# Side-chain replacements in a nanobody against a phage major tail protein

The target is a phage major tail protein, the building block of a bacteriophage's tail tube. The sequence used here may cover just one domain.

Target sequence: MAEERSEITPATAIKVTPTSGTVEKGKTTTLTVSFEPESATDKTFRAVSADPSTGTIAVKDMVITVTGVKAGKVSIPVISGNGQFATVAEVTVTEAGAAG

Starting nanobody: QVQLQESGGGLVQPGGSLRLSCAASGFTFSNAFMSWVRQAPGEGREWVSYIFIAVGDTYYADSVKGRFTIARDNVKNTLYLLMDSLKSDDTAVYYCARLDLKPGTTTSFNEADVWGQGTQVTVSS

This is the structural model for those sequences.
Amino acid sequence: MAEERSEITPATAIKVTPTSGTVEKGKTTTLTVSFEPESATDKTFRAVSADPSTGTIAVKDMVITVTGVKAGKVSIPVISGNGQFATVAEVTVTEAGAAG
Amino acid sequence: QVQLQESGGGLVQPGGSLRLSCAASGFTFSNAFMSWVRQAPGEGREWVSYIFIAVGDTYYADSVKGRFTIARDNVKNTLYLLMDSLKSDDTAVYYCARLDLKPGTTTSFNEADVWGQGTQVTVSS
């Protein structure tokens, strides 16, 4: 008889940090996904770029890497794996070499 | 005058199919985060599916996965729910909804800032 723990700690919130940020065109920045409580059993999620022509994303583990494509703002919705919760981060893509 | 108007509900037999429509007006549909939510008699609202219109990203509640399909038509500003293999426990008022996601806030998919009036789906033998 296999002994399985039947304890499931449901998440009550999904968070993305930072909630806003900037990235130069052609560069990357990162967002980190977390769940409340930290002991939540299911920490799966999906992330989507609202406008891939402005900024694209790649996900590995709990980290979303955002690549700037075109100057502008793009929202990055983040959805819990069970589909019940979502949040969003906003990334502003700036022109390359603005400080030059 | 943001509006969502559902149609296509009705009475069907178990195993039947229906297509629900949601006509959207008064906002930019092509960027919207849209969902279907249903409410059975005496029950709370149950999230069914979502779509992020801009990129076509979709997800389904486990109770409808494999049987329901969410779709959109950006030319007609219309959201659809294609329901197959209907069961008696799918009986509910089905609402089309627009979600307003906010940084720093967790939003539940059965909450929305704009709702349609709902369309009744009844599955009975």
């Amino acid at each position: 008889m296999a002994e399985e723990r039947s304890e499931i700690t449901p998440a009550t919130a999904i968070k993305v940090t930072p909630t806003s940020g900037t990235v130069e065109k052609g560069k990357t920045t990162t967002l980190t996904v977390s769940f409340e409580p930290e002991s939540a059993t299911d920490k799966t999620f999906r992330a989507v770029s609202a406008d891939p022509s402005t900024g694209t994303i790649a996900v590995k583990d709990m980290v979303i890497t955002v690549t700037g494509v075109k100057a502008g703002k793009v929202s990055i919705p983040v959805i819990s794996g069970n589909g019940q919760f979502a949040t969003v981060a906003e990334v502003t893509v700036t022109e390359a070499g603005a400080a030059g | 005058q943001v509006q969502l108007q559902e149609s296509g509900g009705g009475l069907v037999q178990p195993g039947g199919s229906l297509r629900l429509s949601c006509a959207a007006s008064g906002f930019t549909f092509s960027n919207a985060f849209m969902s279907w939510v249903r409410q059975a008699p005496g029950e709370g609202r149950e999230w069914v599916s979502y779509i992020f219109i801009a990129v076509g990203d979709t997800y389904y509640a486990d109770s409808v996965k494999g049987r329901f399909t969410i779709a959109r038509d950006n030319v007609k500003n219309t959201l659809y729910l294609l329901m197959d293999s209907l069961k008696s426990d799918d009986t509910a008022v089905y609402y089309c909804a627009r979600l307003d996601l906010k940084p720093g806030t967790t939003t539940s998919f059965n909450e929305a800032d704009v709702w349609g009036q709902g369309t009744q789906v009844t599955v009975s033998s």

The site consists mostly of beta strands. It includes the target's Phe85 to Val88 stretch, nonpolar side chains such as Val48, Pro77 and Ile79, and the charged Arg46. The nanobody reaches it mainly through the binding loops CDR2 and CDR3. Numbering is sequential along each chain, with no antibody scheme.

All structures and binding effects here are computed, and would take experiments to confirm. Each round alters the running best, initially the starting nanobody.

## Round 1: Lys102Thr

Lys102, in CDR3, only grazes target Thr87 and Val88. If you make Lys102Thr, predicted binding goes down. Threonine still brushes Val88, but its neighbours Leu101 and Pro103 lose packing on target Ala86 and Val88, respectively. Lysine may therefore help position the loop.

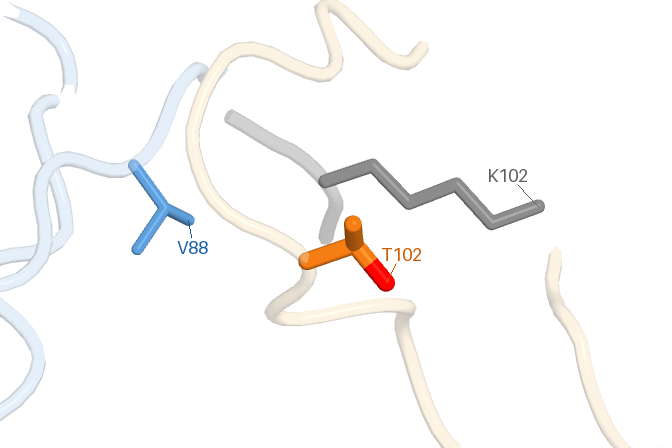
Lys102Thr beside target Val88, with the old side chain gray, the new one orange and the target's residues blue. Here and below, any dashes link polar atoms that lie close in one sampled model; only those that persist from model to model count as bonds in the text.

## Round 2: Phe52Gln and Pro103Asn

Phe52 in CDR2 rests on target Val48, Ala50 and Pro77, while Pro103 in CDR3 meets target Val88 and Glu90. It would seem that this pair leaves predicted affinity far lower. Both new side chains make only glancing contact. Polar amides probably cover these largely nonpolar patches poorly, though their separate costs are unknown.

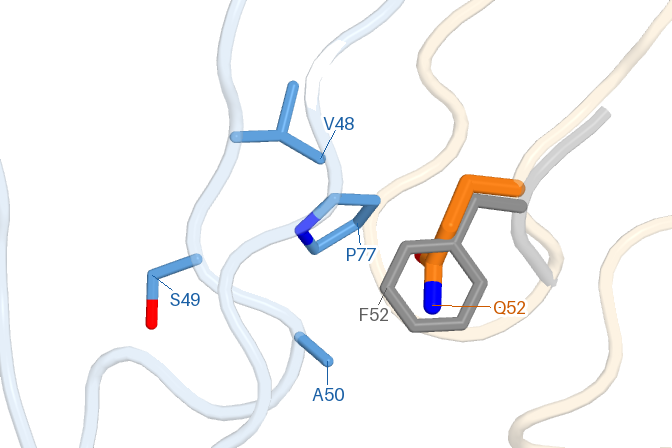
Phe52Gln with target Val48, Ser49, Ala50 and Pro77.

## Round 3: Val55His and Leu101Met

Val55 in CDR2 skims the target around Ala50, and Leu101 in CDR3 sits against target Pro77, Ala86 and Val88. With these replacements, the modelled binder appears to bind much less tightly. No reliable bound arrangement emerges, so there are no new contacts to interpret.

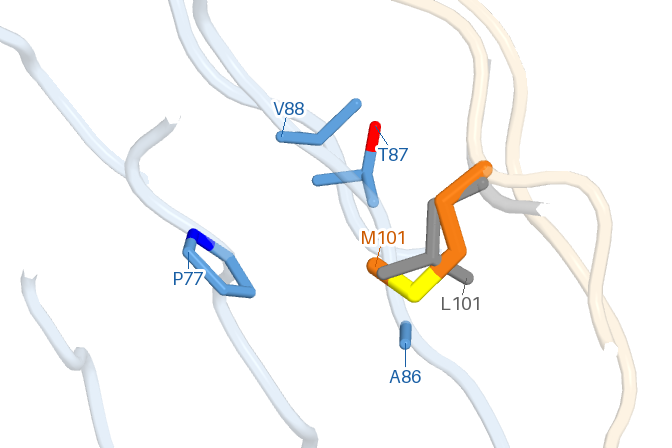
Leu101Met with target Pro77, Ala86, Thr87 and Val88.

## Round 4: Gly104Tyr and Ser108Thr

In CDR3, Gly104 lightly touches target Thr19, Thr87 and Val88, and Ser108 grazes target Gln84. For this variant, computed affinity declines. Tyrosine gains packing on target Thr19 and threonine on target Phe85, but the binder's Pro103 and Phe109 lose some of theirs. The loop may need glycine's flexibility, although the pair cannot establish that.

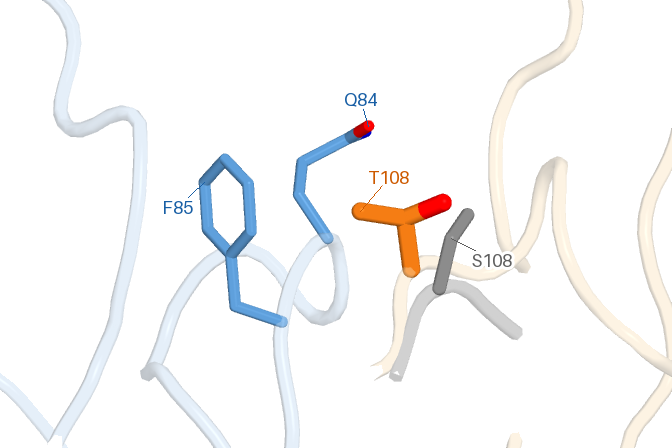
Ser108Thr with target Gln84 and Phe85.

## Round 5: Pro103Phe and Thr105Trp

Pro103 lies against target Val88 and Glu90, and Thr105, also in CDR3, hydrogen-bonds through its backbone to target Thr87. If you make both aromatic, expected binding goes down. The bond survives, and phenylalanine adds target Ala89 to proline's contacts. Contacts thus fail to explain the decline; losing proline's rigidity is one possibility.

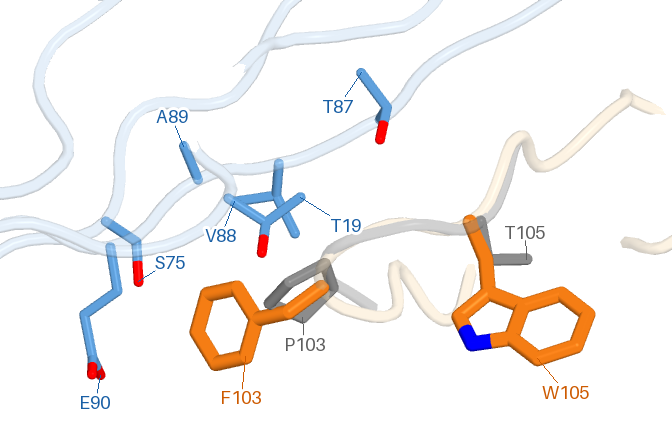
Pro103Phe and Thr105Trp with target Thr19 and Thr87 through Glu90.

## Round 6: Leu101Gly and Phe109Tyr

Leu101 covers target Pro77, Ala86 and Val88. Further along CDR3, Phe109 contacts target Ile79, Gly83, Gln84 and Ala86, and shares a backbone hydrogen bond with Gln84. It would seem that the pair leaves computed affinity much lower. The binder cannot be placed with confidence. Removing leucine's side chain could leave a nonpolar gap, but tyrosine's added hydroxyl may also contribute.

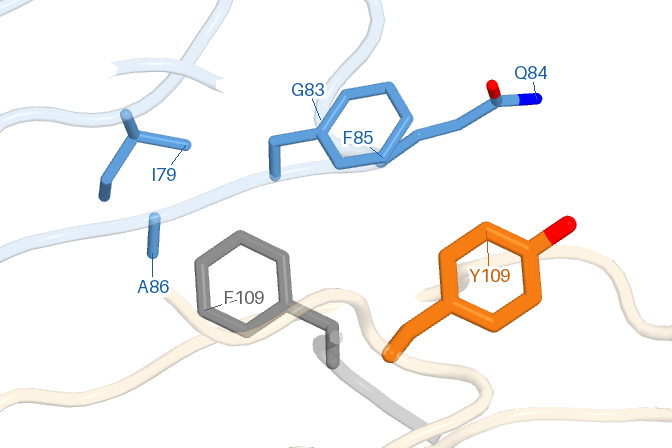
Phe109Tyr with target Ile79 and Gly83 through Ala86.

## Round 7: Phe52Val and Thr107Met

Phe52 covers target Val48, Ala50 and Pro77, while Thr107 in CDR3 pairs backbone to backbone with target Ala86. With both replacements, the binder is predicted to bind about as tightly, and the starting nanobody remains the running best. Methionine keeps the backbone bond. Valine hardly reaches the target, but the binder's Phe33 picks up target Pro77, perhaps compensating.

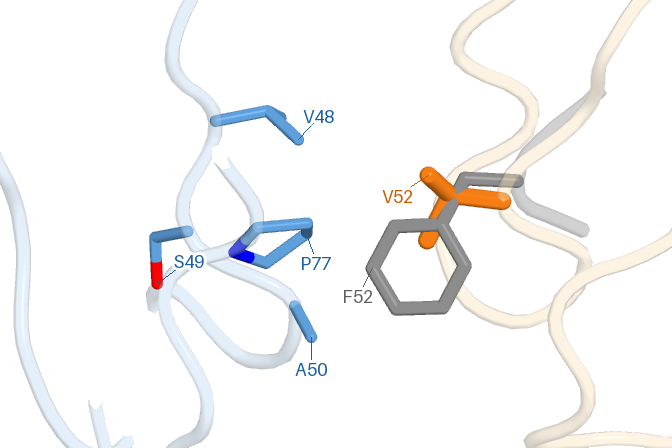
Phe52Val with target Val48, Ser49, Ala50 and Pro77.

## Round 8: Thr105Lys and Ser108Arg

Thr105 bonds through its backbone to target Thr87, and Ser108 just reaches target Gln84. For this variant, predicted affinity improves, and it becomes the running best. Lysine preserves the backbone bond, while arginine lies against target Phe85. Arginine's long side chain suits an aromatic surface, and added positive charge might help, but neither replacement can take sole credit.

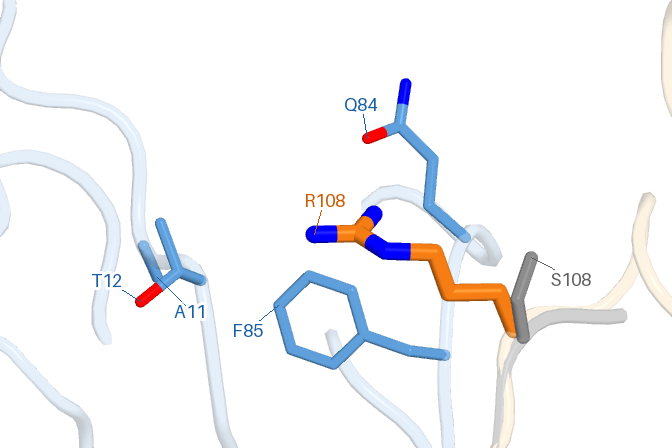
Ser108Arg with target Ala11, Thr12, Gln84 and Phe85.

## Round 9: Phe33Val and Phe52Leu

In the new running best, Phe33 of CDR1 touches target Pro77 and Ile79, and Phe52 touches target Ala50 and Pro77. If you make both replacements, modelled binding roughly stays put, and neither is kept. Valine has no stable target contact, while leucine settles on target Val48 and Pro77. Neither ring looks essential, perhaps because leucine still supplies nonpolar cover.

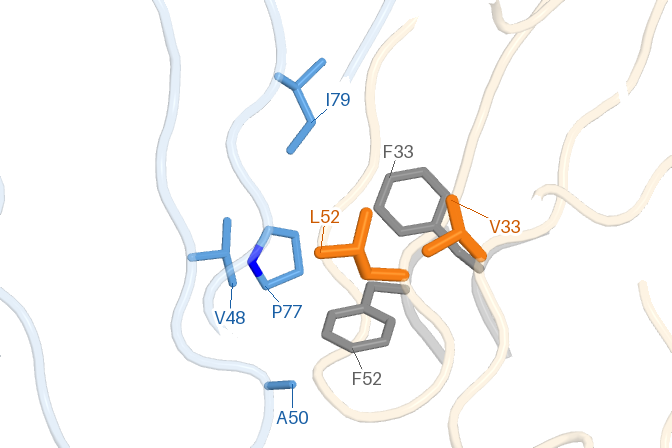
Phe52Leu and Phe33Val with target Val48, Ala50, Pro77 and Ile79.

## Round 10: Thr107Tyr and Phe109Ile

Thr107 pairs with the backbone of target Ala86. Phe109 pairs with that of target Gln84 and spreads over Ile79 and Gly83 through Ala86. It would seem that these replacements leave expected affinity lower. Both backbone bonds persist, but isoleucine reaches only Gln84 and Phe85, and the binder's Phe33, Leu101 and Thr106 each lose packing. Either replacement might be disturbing the wider fit.

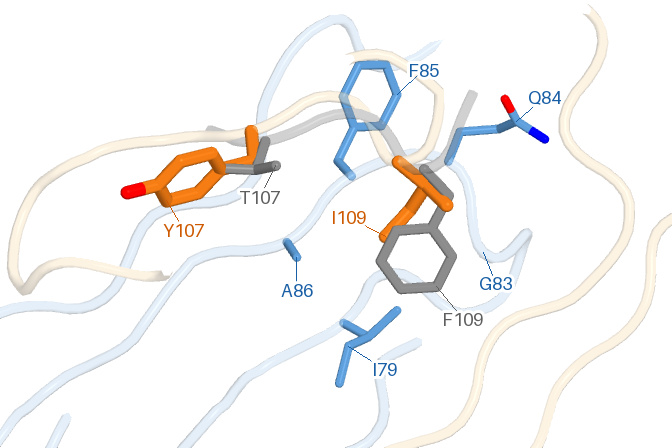
Phe109Ile and Thr107Tyr with target Ile79 and Gly83 through Ala86.

## Round 11: Gly104Thr and Arg108Tyr

Gly104 skims target Thr19, Thr87 and Val88, and Arg108 leans on target Phe85. With this pair, the modelled binder appears to bind about as tightly, so the running best stands. Threonine finds no lasting contact. Tyrosine packs against target Phe85 and Thr12 and hydrogen-bonds to the latter's backbone, suggesting that position 108 can work without a charge.

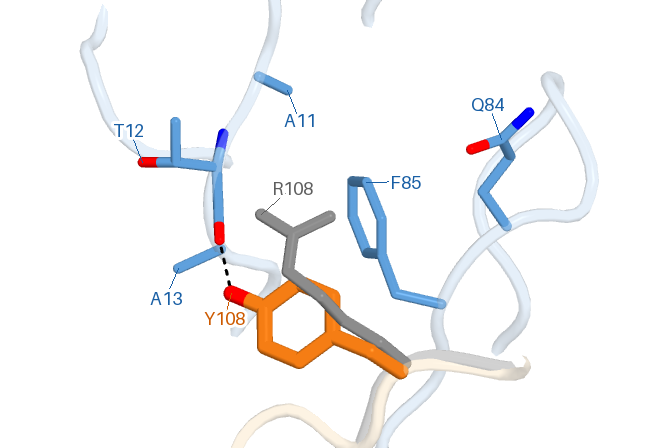
Arg108Tyr with target Ala11 through Ala13, Gln84 and Phe85.

## Round 12: Thr106Gln

Thr106, in CDR3, nestles against target Ala13 and Phe85 and hydrogen-bonds to the backbone of target Ile14. For the Thr106Gln variant, computed affinity declines. Glutamine keeps those contacts and adds a bond to the backbone of target Ala86, while the binder's Phe33 loses target Ile79. Immobilizing a longer, more flexible side chain may cost more than the extra bond returns.

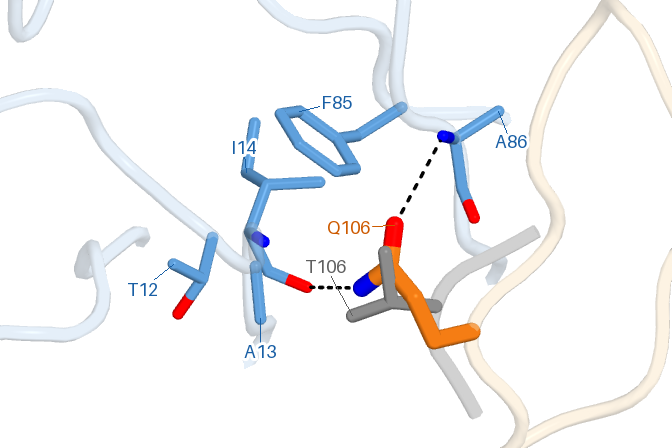
Thr106Gln with target Thr12 through Ile14, Phe85 and Ala86.

## Round 13: Arg108Thr and Phe109Val

Arg108 contacts target Phe85, and Phe109 spans target Ile79 and Gly83 through Ala86. If you make both replacements, predicted binding stays about level, and they are not carried forward. Threonine retains Phe85, whereas valine merely brushes target Gln84. The binder's Trp47 and Tyr50 gain hydrogen bonds to the backbones of target Asn82 and Gly83, respectively, which may offset the missing ring.

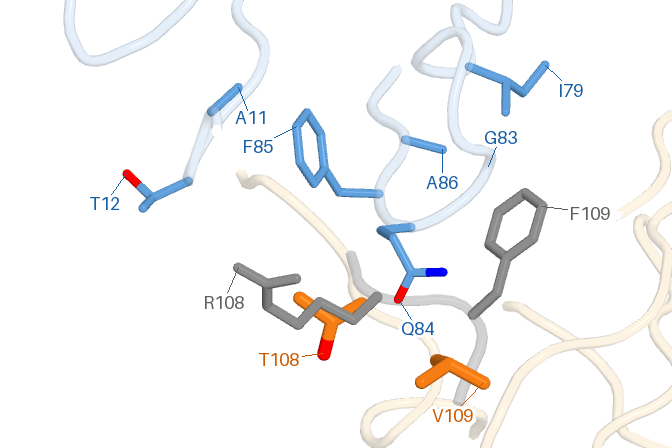
Phe109Val and Arg108Thr with target Thr12, Ile79 and Gly83 through Ala86.

## Round 14: Thr107Tyr

Thr107, the backbone partner of target Ala86, now changes alone. It would seem that Thr107Tyr leaves modelled affinity lower. Tyrosine keeps the bond and presses on Ala86, but the binder's Leu101, Pro103 and Thr106 lose packing on target Ala86, Val88 and Phe85, respectively. The ring probably displaces its neighbours, which could also account for round 10.

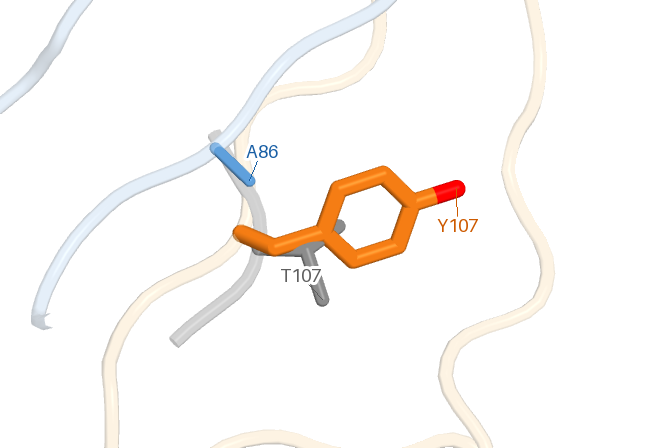
Thr107Tyr with target Ala86.

## Round 15: Leu101Thr

In the running best, Leu101 rests on target Ala86 and Val88. With Leu101Thr, the binder is predicted to bind far less tightly. Threonine holds only Val88, which the binder's Pro103 no longer packs against, and new hydrogen bonds elsewhere do not make up the loss. This patch seems to need leucine's nonpolar bulk and shape, consistent with rounds 3 and 6.

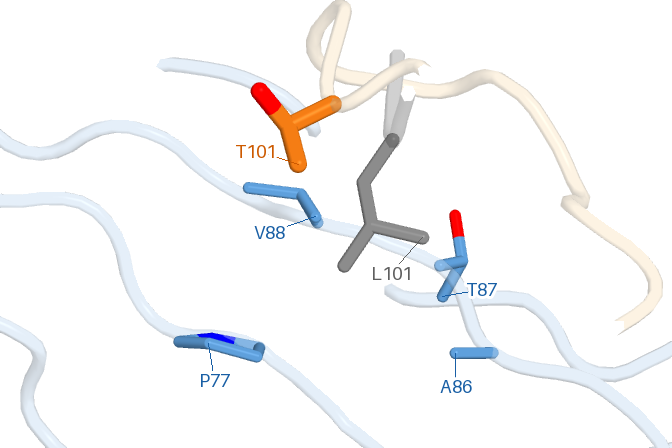
Leu101Thr with target Pro77, Ala86, Thr87 and Val88.

## Round 16: Ala54Pro

Ala54, in CDR2, makes only faint contact with target Ala50. For the Ala54Pro variant, predicted affinity improves, and proline joins Lys105 and Arg108 in the running best. Proline touches Ala50 just as faintly, so contacts offer no explanation. Its ring restricts the backbone and may hold CDR2 in a suitable shape.

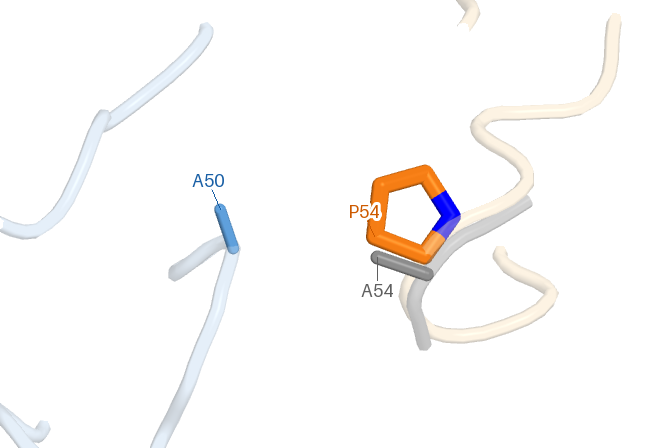
Ala54Pro with target Ala50.

## Round 17: Val55Leu and Arg108Ala

Val55 now sits on target Ala50, and Arg108 on target Phe85. If you make these replacements, computed binding goes down. Both contacts remain, but in CDR2, Tyr50 loses a hydrogen bond and Asp57 a salt bridge to target Arg46, while Phe52 leaves target Pro77. The larger leucine may shift that loop, though shortening arginine could also matter.

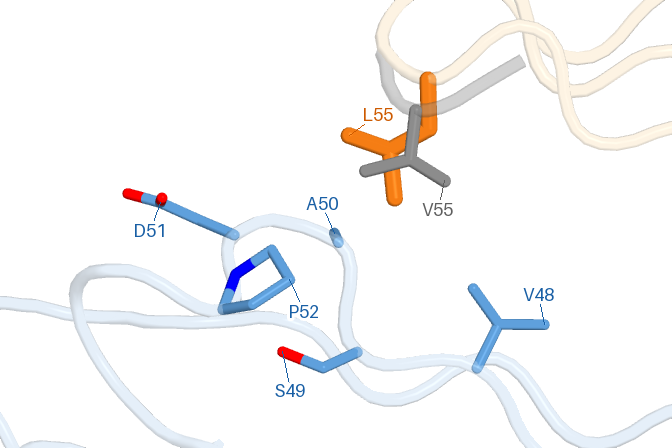
Val55Leu with target Val48 through Pro52.

## Round 18: Asp57Ser and Phe109Asn

Asp57 forms a salt bridge with target Arg46 and touches target Val48. Phe109 covers target Ile79 and Gly83 through Ala86, with a backbone bond to Gln84. It would seem that this pair leaves predicted affinity higher, and both replacements are kept.

Asparagine retains the bond and packing with target Gln84 and adds a hydrogen bond to the backbone of target Gly83. Serine gives up the salt bridge, and the binder's Tyr50 loses its bond to Arg46. However, the backbone of binder Thr58 now bonds to that arginine, and binder Tyr59 reaches target Ile79. The new interactions may outweigh the old, though neither replacement is tested alone.

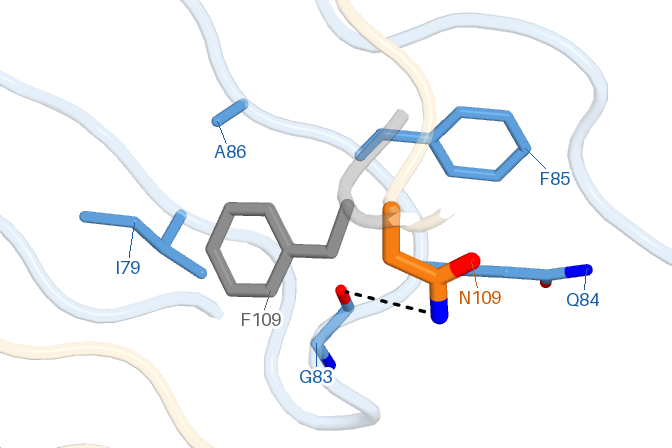
Phe109Asn with target Ile79 and Gly83 through Ala86.

## The final design and what the target wants

The best design overall carries Ala54Pro, Asp57Ser, Thr105Lys, Ser108Arg and Phe109Asn. Its predicted binding ranks far above that of the starting nanobody, and its interface is modelled with confidence.

Final sequence: QVQLQESGGGLVQPGGSLRLSCAASGFTFSNAFMSWVRQAPGEGREWVSYIFIPVGSTYYADSVKGRFTIARDNVKNTLYLLMDSLKSDDTAVYYCARLDLKPGKTTRNNEADVWGQGTQVTVSS

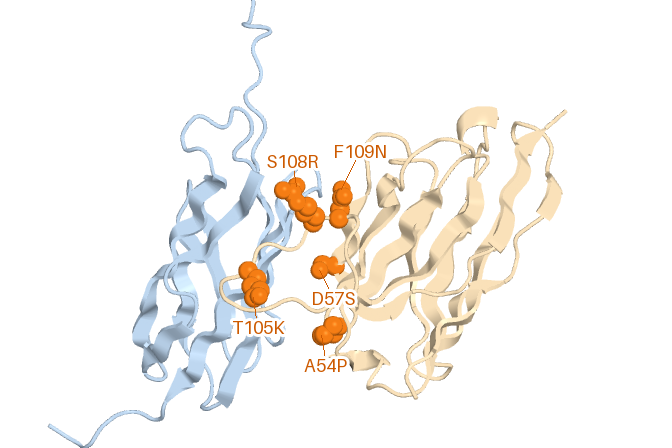
The whole final complex, with the target pale blue, the binder pale orange and side chains that differ from the start as orange spheres.

The predictions favor a CDR3 that follows the target's Gln84 to Val88 stretch, held by backbone hydrogen bonds from binder positions 105, 107 and 109. The clearest side-chain preference is for Leu101 against target Ala86 and Val88, since every variant lacking it fares far worse. Single replacements also support keeping the binder's Lys102, Thr106 and Thr107, while support for Pro103 comes only from pairs.

In CDR2, the predictions favor proline at 54 and a nonpolar side chain at 52, facing target Val48 and Pro77. Binder positions 108 and 109 accept more variety. Arg108 against target Phe85 is favored together with Lys105, and Asn109 against the target backbone together with Ser57.

The predictions argue against a small or polar residue at 101, glutamine at 106, tyrosine at 107, and amides at 52 and 103 together. They also caution against trading the packing around binder positions 101 and 103 for an extra hydrogen bond.